# Reading a minibinder's interface with a 2EXR domain-containing protein

The target is a 2EXR domain-containing protein from Lachnellula: MESIQPTDFTLFPHLPSELRLKIWEEMLPGPRDVEIEYHMDYVMFNEKKISKFTGWRSREPVPVGLHICQESRHEALVHYQPSFGSYFHPSKIYFNFSRDTLLFGASLPGSTYLLDVFLGGGFHGADDVEKLLSMVLYINEDSYGRRYFIWNEIRLFTSLQELKIMVWEADLSSDEIMRQYRSTLRDVKIAHPEWRSPSISIISAETGTAWGNLEPLEEPQ

The starting minibinder is: MNIYEELLKGFSKYVIEEAISRLEKKYGVSREEAEYFVYEAIVFSENAPEGFSDEELIEFFVEYFD

The predicted pose of the binder on its target:
């Protein structure tokens, strides 16, 4: 269903430009959770069919202002730039780094090594990773070692302010999972004392229950 | 993570070094960038390169992005 747009009104073009721009700004989405997916094609190499990564995508709708007129598109592009491209893959995810949250891993098997690929594509997209303020990260391989390994990856999001880690319960209680996250976070902060960690929450991916925030362990007095 | 060390878990040093070197020259990129190109090809190609000779593997990594 198409929404009613400002250009449907005959008096809209006669408004002062400051009012038109404010209307376009008010039409922009509020904060969004933007889920990252990968796309693949199949190509032939030496008579073998191989899969070929074609870039990161999201099913999140683009801001409608991009499609109304040139003025609305220009205003939308001030806030929503095509993002998360790499050397070989165009930036196709319109993302507002001041409002939006990146969701990574919700539907991705093996999210840990896919995060490494996402980060490594960053020599042309590194600016996007370093601009990100808010992320939700799903840990789909529920193991102790993987929880520890993600802190080195998380450090590469140099502007990150808020991190929610969605975990699936296995044989471990929430208290044990929280203890492991706190212990491994302490270890990485000792190894990298210059790192300013984001606010970190641990949430059950199964129930949505927040188990708590991670706080740095106090140094012994 | 050390991408180079991960690459060596599945492939010979000769193959990996040659692929990196050719990618650096072909695309005018740093060694670190070329390492990530090889890593991307491995992660997303699954088992497609099984049975390739060393030279076929090198060509696969170098041509993957064509």
């Amino acid at each position: 269903m198409e929404s009613i747009q400002p250009t449907d009104f005959t008096l809209f073009p006669h408004l002062p430009s400051e009012l038109r721009l404010k209307i376009w700004e008010e039409m922009l989405p509020g904060p969004r959770d933007v889920e990252i997916e990968y796309h693949m094609d199949y190509v032939m190499f030496n008579e073998k069919k191989i899969s070929k990564f074609t870039g990161w995508r999201s099913r999140e709708p683009v801001p409608v202002g991009l499609h109304i007129c040139q003025e609305s598109r220009h205003e939308a592009l001030v806030h929503y730039q095509p993002s998360f491209g790499s050397y070989f893959h165009p930036s196709k995810i319109y993302f507002n780094f001041s409002r939006d949250t990146l969701l990574f891993g919700a539907s991705l098997p093996g999210s840990t090594y896919l995060l490494d690929v996402f980060l490594g594509g960053g020599f042309h997209g590194a600016d996007d990773v370093e601009k990100l303020l808010s992320m939700v990260l799903y840990i789909n391989e529920d193991s102790y070692g993987r929880r520890y390994f993600i802190w080195n990856e998380i450090r590469l999001f140099t502007s990150l302010q808020e991190l929610k880690i969605m975990v699936w319960e296995a044989d471990l209680s929430s208290d044990e999972i929280m203890r492991q996250y706190r212990s491994t976070l302490r270890d990485v902060k000792i190894a990298h004392p210059e790192w300013r960690s984001p606010s970190i929450s641990i949430i059950s991916a199964e129930t949505g229950t927040a188990w708590g925030n991670l706080e740095p362990l106090e140094e012994p007095q | 993570m050390n991408i180079y060390e991960e690459l060596l878990k599945g492939f010979s040093k000769y193959v990996i070094e040659e692929a990196i070197s050719r990618l650096e020259k072909k695309y005018g990129v740093s060694r670190e960038e070329a390492e990530y190109f090889v890593y991307e090809a491995i992660v997303f190609s699954e088992n497609a390169p099984e049975g390739f000779s060393d030279e076929e593997l090198i060509e696969f990594f170098v041509e993957y992005f064509d």

Every structure and verdict on binding here is predicted by modelling the interface, not measured.

## Around the target's Phe45, Phe88 and His89

What happens when F37L and F60Y alter two binder rings, Phe37 against the target's Tyr87 and Phe88, and Phe60 against its Phe45 and Ile50? The variant ranks about the same, so the starting sequence remains the working design. Tyr60 keeps both partners, while Leu37 keeps only Phe88. Some contact with the target's Tyr87 appears dispensable.

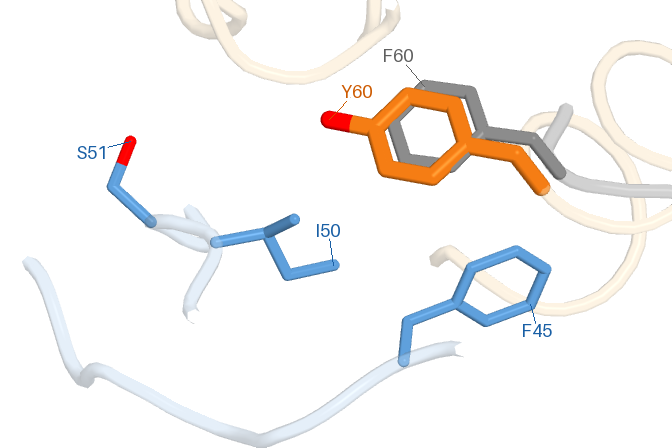
F60Y is shown beside target Phe45, Ile50 and Ser51, with the old side chain gray, the new one orange and target residues blue. Throughout, dashed lines are the polar contacts of just the one model drawn; the text counts only contacts that most of the models share.

The binder's Tyr27 lies against target Tyr87 and Phe88, with a backbone hydrogen bond to the former. How does Y27I fare together with F60L, beside target Phe45 and Ile50? The pair is predicted to be neutral and is not kept. Ile27 touches only Phe88, and Leu60 retains both neighbors, suggesting that a nonpolar side chain can serve at position 60 without a ring.

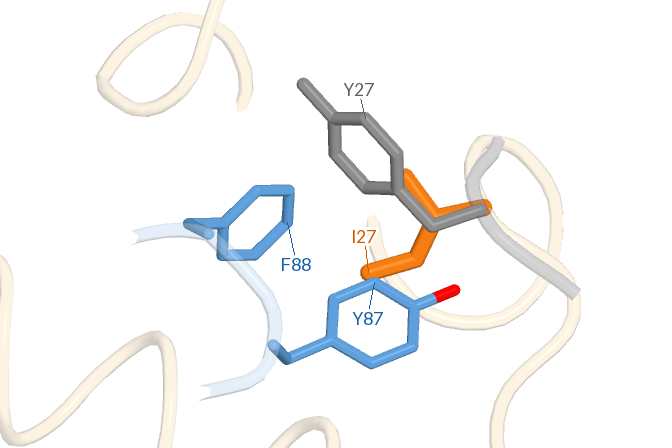
Y27I is shown with target Tyr87 and Phe88.

What about E40K with F65M, where binder Glu40 touches target Phe53 and hydrogen-bonds to His89, and binder Phe65 rests on target Phe88? This variant is predicted to bind far worse. Lys40 trades both partners for target Val117. Met65 still reaches Phe88, but binder Tyr27 loses its hold on target Tyr87. Either the charge reversal or the missing ring could be unsettling this region.

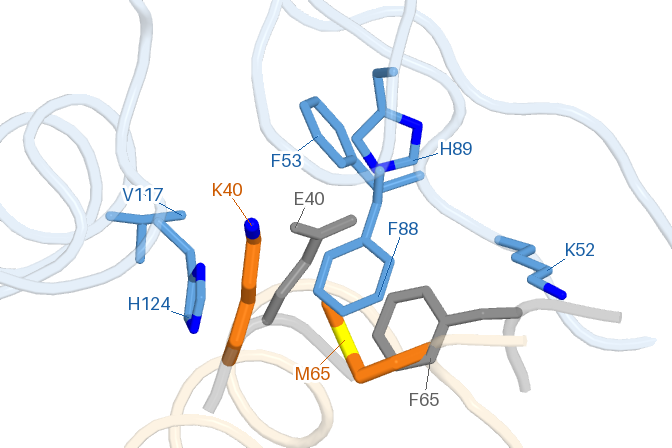
E40K and F65M appear among target Phe53, Phe88, His89 and Val117.

Suppose the same glutamate undergoes E40Q, while E59R replaces a binder residue that only grazes target Phe45. What then? The ranking hardly moves, and the working design stays. Gln40 touches target Phe53 and Val117 without bonding to His89, while Arg59 meets target Phe45 and hydrogen-bonds to Asn46. The negative charge and the His89 bond seem replaceable, although the arginine could be masking a cost.

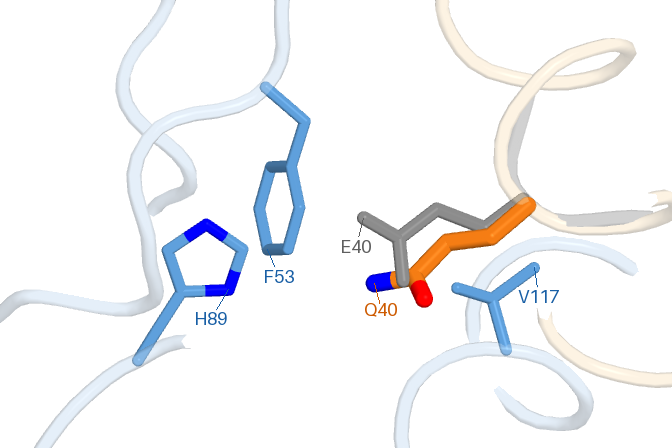
E40Q is shown with target Phe53, His89 and Val117.

In the binder's first helix, Gly10 has no lasting target contact, and in its fourth, Glu63 leans on target Phe45. What do G10K and E63F do? The modelled interaction gets stronger, and both substitutions enter the working design. Phe63 spreads across the target's Val43, Met44 and Phe45, while Lys10 finds no regular partner in this model. A ring covering that nonpolar strand is the likelier explanation, though neither substitution is tested alone.

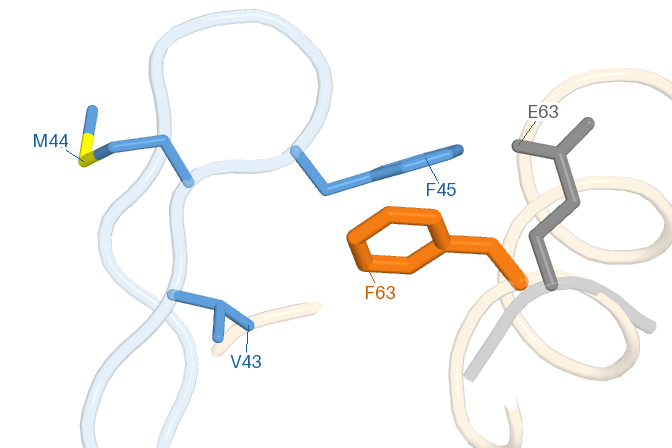
E63F is shown beside target Val43, Met44 and Phe45.

## The pocket around binder position 44

Binder Phe44 sits among target Tyr38, Met40, Phe53, Trp56, Leu114 and Val117. Binder Tyr64 touches target Ile50 and Lys52 and hydrogen-bonds to the backbone of Ser51 and Phe53. What follows from F44Y with Y64A? The variant ranks far lower. Tyr44 keeps only Tyr38, Met40 and Phe53, and Ala64 merely brushes Lys52. A hydroxyl may be unwelcome in so oily a pocket, and alanine cannot replace the bonds to the target strand, so both may contribute.

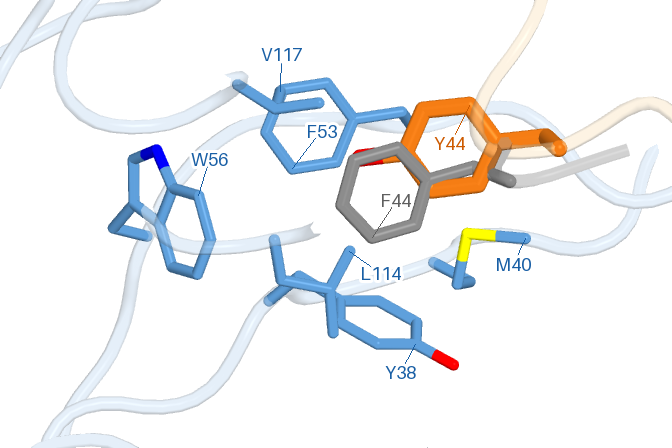
F44Y is shown among target Tyr38, Met40, Phe53, Trp56, Leu114 and Val117.

How does that pocket respond to F44W, joined by S45N at a binder serine that skims target Ile50 and Ser51? Predicted binding is essentially unchanged, and neither is adopted. Trp44 retains every pocket partner except Trp56, while Asn45 settles against Ile50 and Ser51 and bonds to the latter's backbone. The pocket apparently has room for a larger, mostly nonpolar ring.

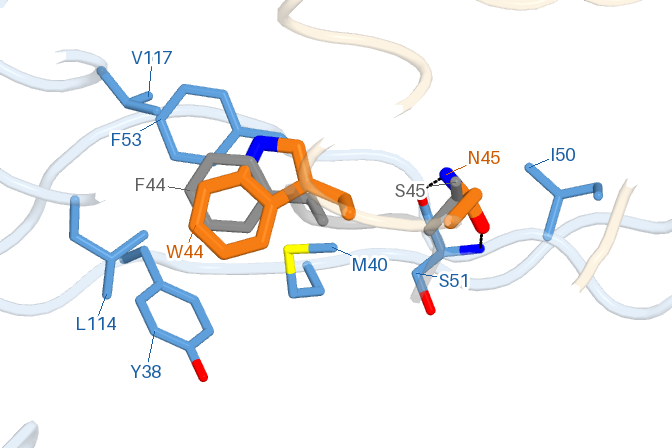
F44W and S45N appear with target Tyr38, Met40, Ile50, Ser51 and Phe53.

## The target's Asp116 to His124 stretch and Tyr87 loop

Binder Glu6 makes no persistent contact, and binder Glu33 touches target Phe123. Where do E6K and E33L take the design? It is predicted to bind better, and both are carried forward. Lys6 forms salt bridges with target Asp116 and Glu153, and Leu33 nestles among target Tyr87, Phe123 and His124. Binder Tyr39 also gains a hydrogen bond to Asp116. Each substitution plausibly suits its surroundings, one placing a positive charge by two acids, the other a hydrocarbon among rings.

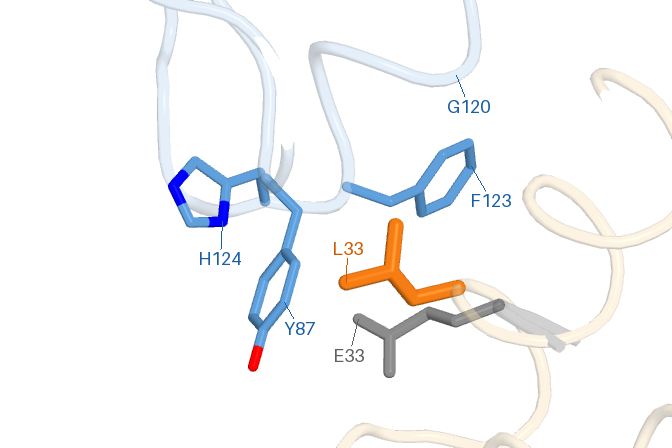
E33L is shown with target Tyr87, Gly120, Phe123 and His124.

What would you expect of Y36P and E56T, given that binder Tyr36 covers target Gly120 and Phe123, while binder Glu56 scarcely reaches target Phe45 and Asn46? The pair is predicted to be deleterious. Thr56 touches Phe45, but Pro36 retains only Gly120. Proline removes the broad aromatic surface and lacks the backbone hydrogen that a helix uses, so it may also distort the binder's third helix.

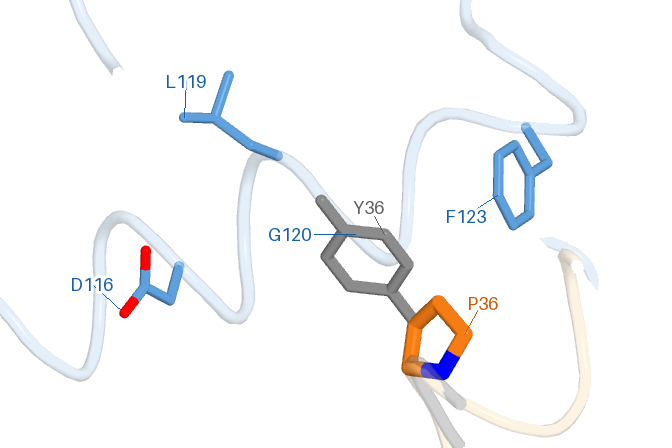
Y36P is shown near target Asp116, Leu119, Gly120 and Phe123.

Binder Ile3 touches target Asp116, and binder Ala48 bonds through its backbone to target Lys48. Do I3Y and A48T change anything? The variant ranks level with the working design, which stands. Tyr3 touches target Asp116 and Phe123 and hydrogen-bonds to the backbone of Asp116 and Gly120, while Thr48 rests against target Lys48 and Ile50. Losses elsewhere, including binder Lys6's bridge to target Glu153, may cancel these gains.

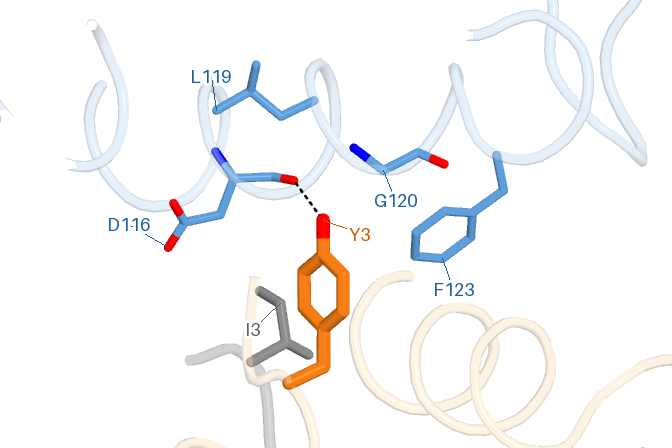
I3Y appears beside target Asp116, Leu119, Gly120 and Phe123.

What if Y27F removes the hydroxyl from the binder ring beside target Tyr87 and Phe88, while K9E reverses a charge with no stable target partner? The predicted effect is neutral, and the variant is set aside. Phe27 preserves both contacts and the backbone bond to Tyr87, and Glu9 remains unengaged. The hydroxyl therefore seems to add little.

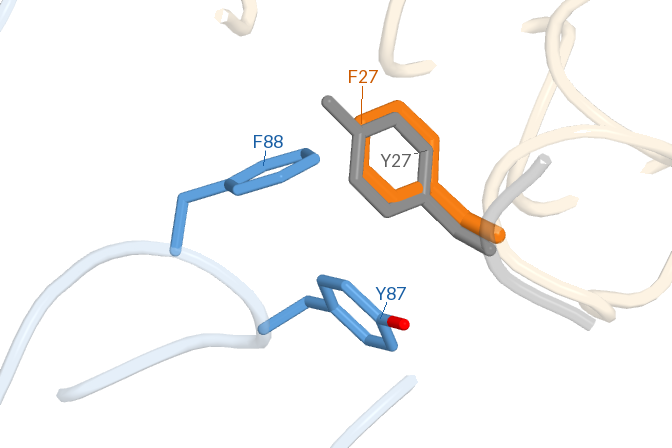
Y27F is shown with target Tyr87 and Phe88.

Binder Leu33 lies among target Tyr87, Phe123 and His124, and binder Ser45 is at the fringe of target Ile50 and Ser51. How do the larger side chains of L33Y and S45M fare? The modelled interaction gets much weaker. Tyr33 holds only Phe123, Met45 has no consistent contact, and binder Lys6 loses target Glu153. Tyrosine may be too bulky for the leucine's niche, though methionine could share the blame.

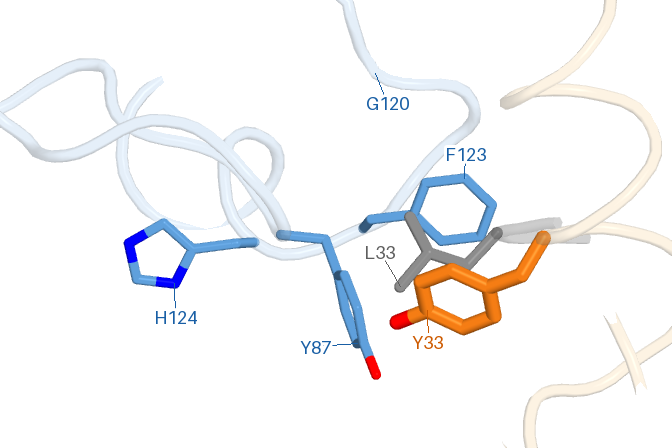
L33Y is shown with target Tyr87, Gly120, Phe123 and His124.

## The target's Tyr113 helix and the binder's C-terminal end

Take two binder valines, Val29 in a loop against target Tyr87 and Val43 against target Tyr113 and Val117. What comes of V29E with V43F? The variant ranks lower. Glu29 still meets Tyr87, and Phe43 even adds target Ser111 and Leu114. However, binder Tyr36 loses target Phe123, and binder Lys6 loses target Glu153. The ring may nudge its neighbors out of place, or the new charge may sit poorly against Tyr87.

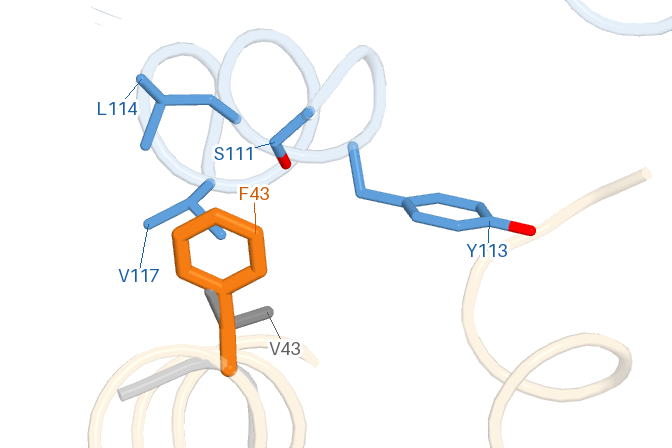
V43F appears among target Ser111, Tyr113, Leu114 and Val117.

With binder Ile3 beside target Asp116 and binder Phe65 on target Phe88, what do I3K and F65V bring? The design is predicted to bind worse. Lys3 forms a salt bridge to Asp116, but binder Lys6 loses both of its own, so the lysines may be competing. Val65 still touches Phe88, though probably with less surface than a ring offers.

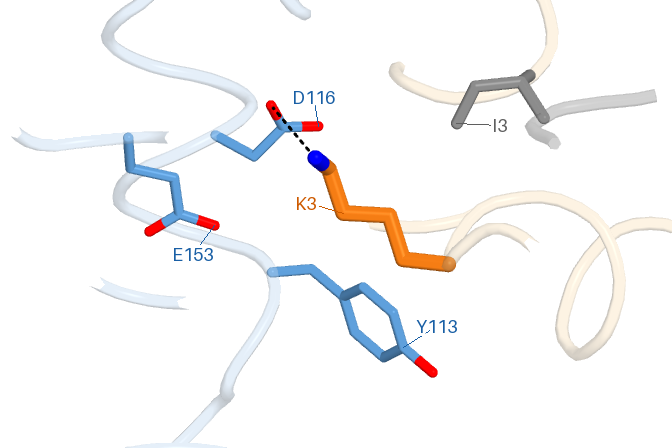
I3K is shown near target Tyr113, Asp116 and Glu153, with the old binder laid onto the new pose.

And if F65V, again at target Phe88, accompanies E40T, replacing the binder glutamate that touches target Phe53 and Val117 and bonds to His89? This combination is predicted to be strongly deleterious. Val65 keeps its partner, but Thr40 hardly reaches Phe53 or Val117 and makes no bond to His89. Since glutamine is tolerated and keeps Phe53, whereas lysine loses it, that contact may matter. Yet both lower-ranking variants at position 40 also remove binder Phe65, so the causes remain entangled.

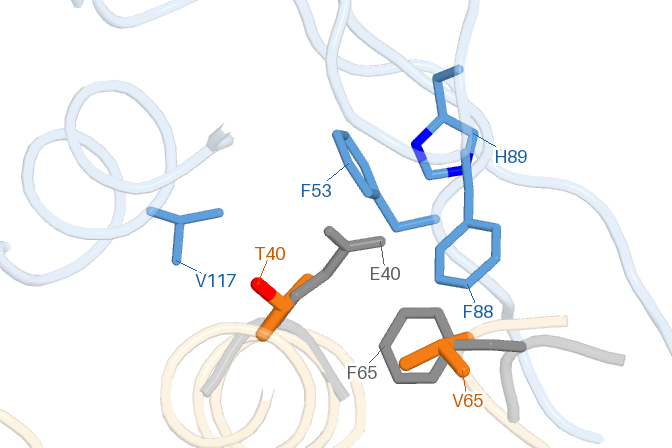
E40T and F65V are shown with target Phe53, Phe88, His89 and Val117.

Binder Phe44 now touches target Tyr38, Met40, Phe53, Leu114 and Val117, and binder Asp66 makes a backbone hydrogen bond to target Lys52. How does F44Y do in the company of D66K? The variant ranks far below the working design. Tyr44 keeps all those partners and adds a backbone bond to target Ser51, so its contact list does not explain the drop, although burying a hydroxyl may be costly. Lys66 loses the bond to Lys52, perhaps through repulsion between like charges, and binder Tyr27 parts from target Tyr87.

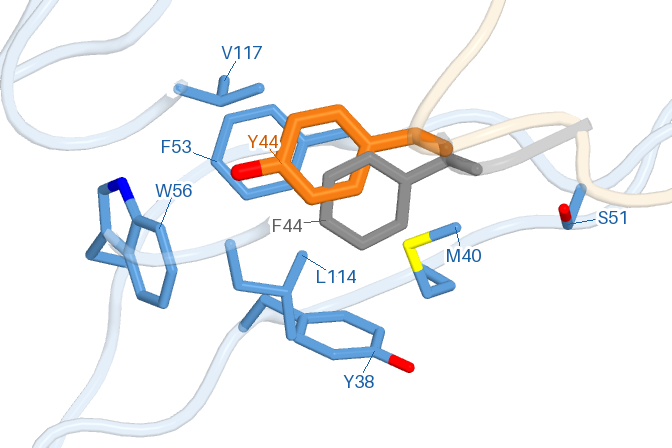
F44Y appears with target Tyr38, Met40, Ser51, Phe53, Leu114 and Val117.

## The interface as a whole

The best design carries E6K, G10K, E33L and E63F. It ranks far higher than the start, and its interface is predicted with confidence, with binder Lys10 touching target Tyr113 in this model.

Its sequence is: MNIYEKLLKKFSKYVIEEAISRLEKKYGVSRELAEYFVYEAIVFSENAPEGFSDEELIEFFVFYFD

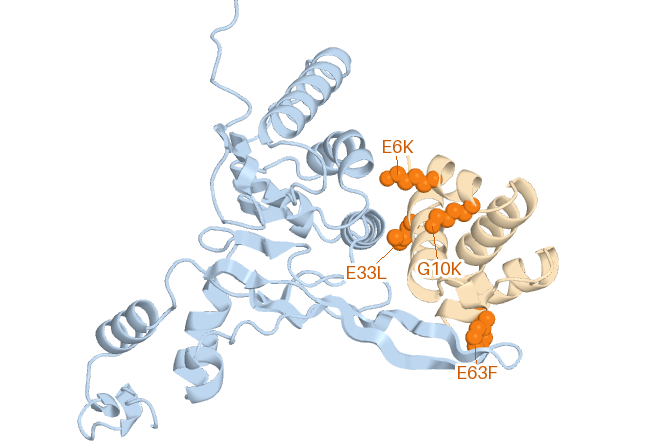
The whole complex shows the target in pale blue and the binder in pale orange, with side chains that differ from the start as orange spheres.

So what does this target want from a binder? The predictions favor a broad nonpolar face, with binder Phe44 in the pocket around target Phe53, Leu33 and Tyr36 by target Phe123, Phe63 over the strand bearing target Phe45, and Phe65 on target Phe88. Among polar contacts, they favor binder Lys6 by target Asp116 and Glu153, glutamate or glutamine at position 40, and binder Tyr64 bonded to the target's backbone. Binder positions 27, 37 and 60 appear to accept other hydrophobic side chains, and position 44 accepts tryptophan.

The predictions disfavor binders with tyrosine at 33 or 44, proline at 36, lysine or threonine at 40, phenylalanine at 43, smaller replacements for the rings at 64 and 65, or lysine at 3 or 66. Because every substitution comes paired with another, each of these preferences remains an inference.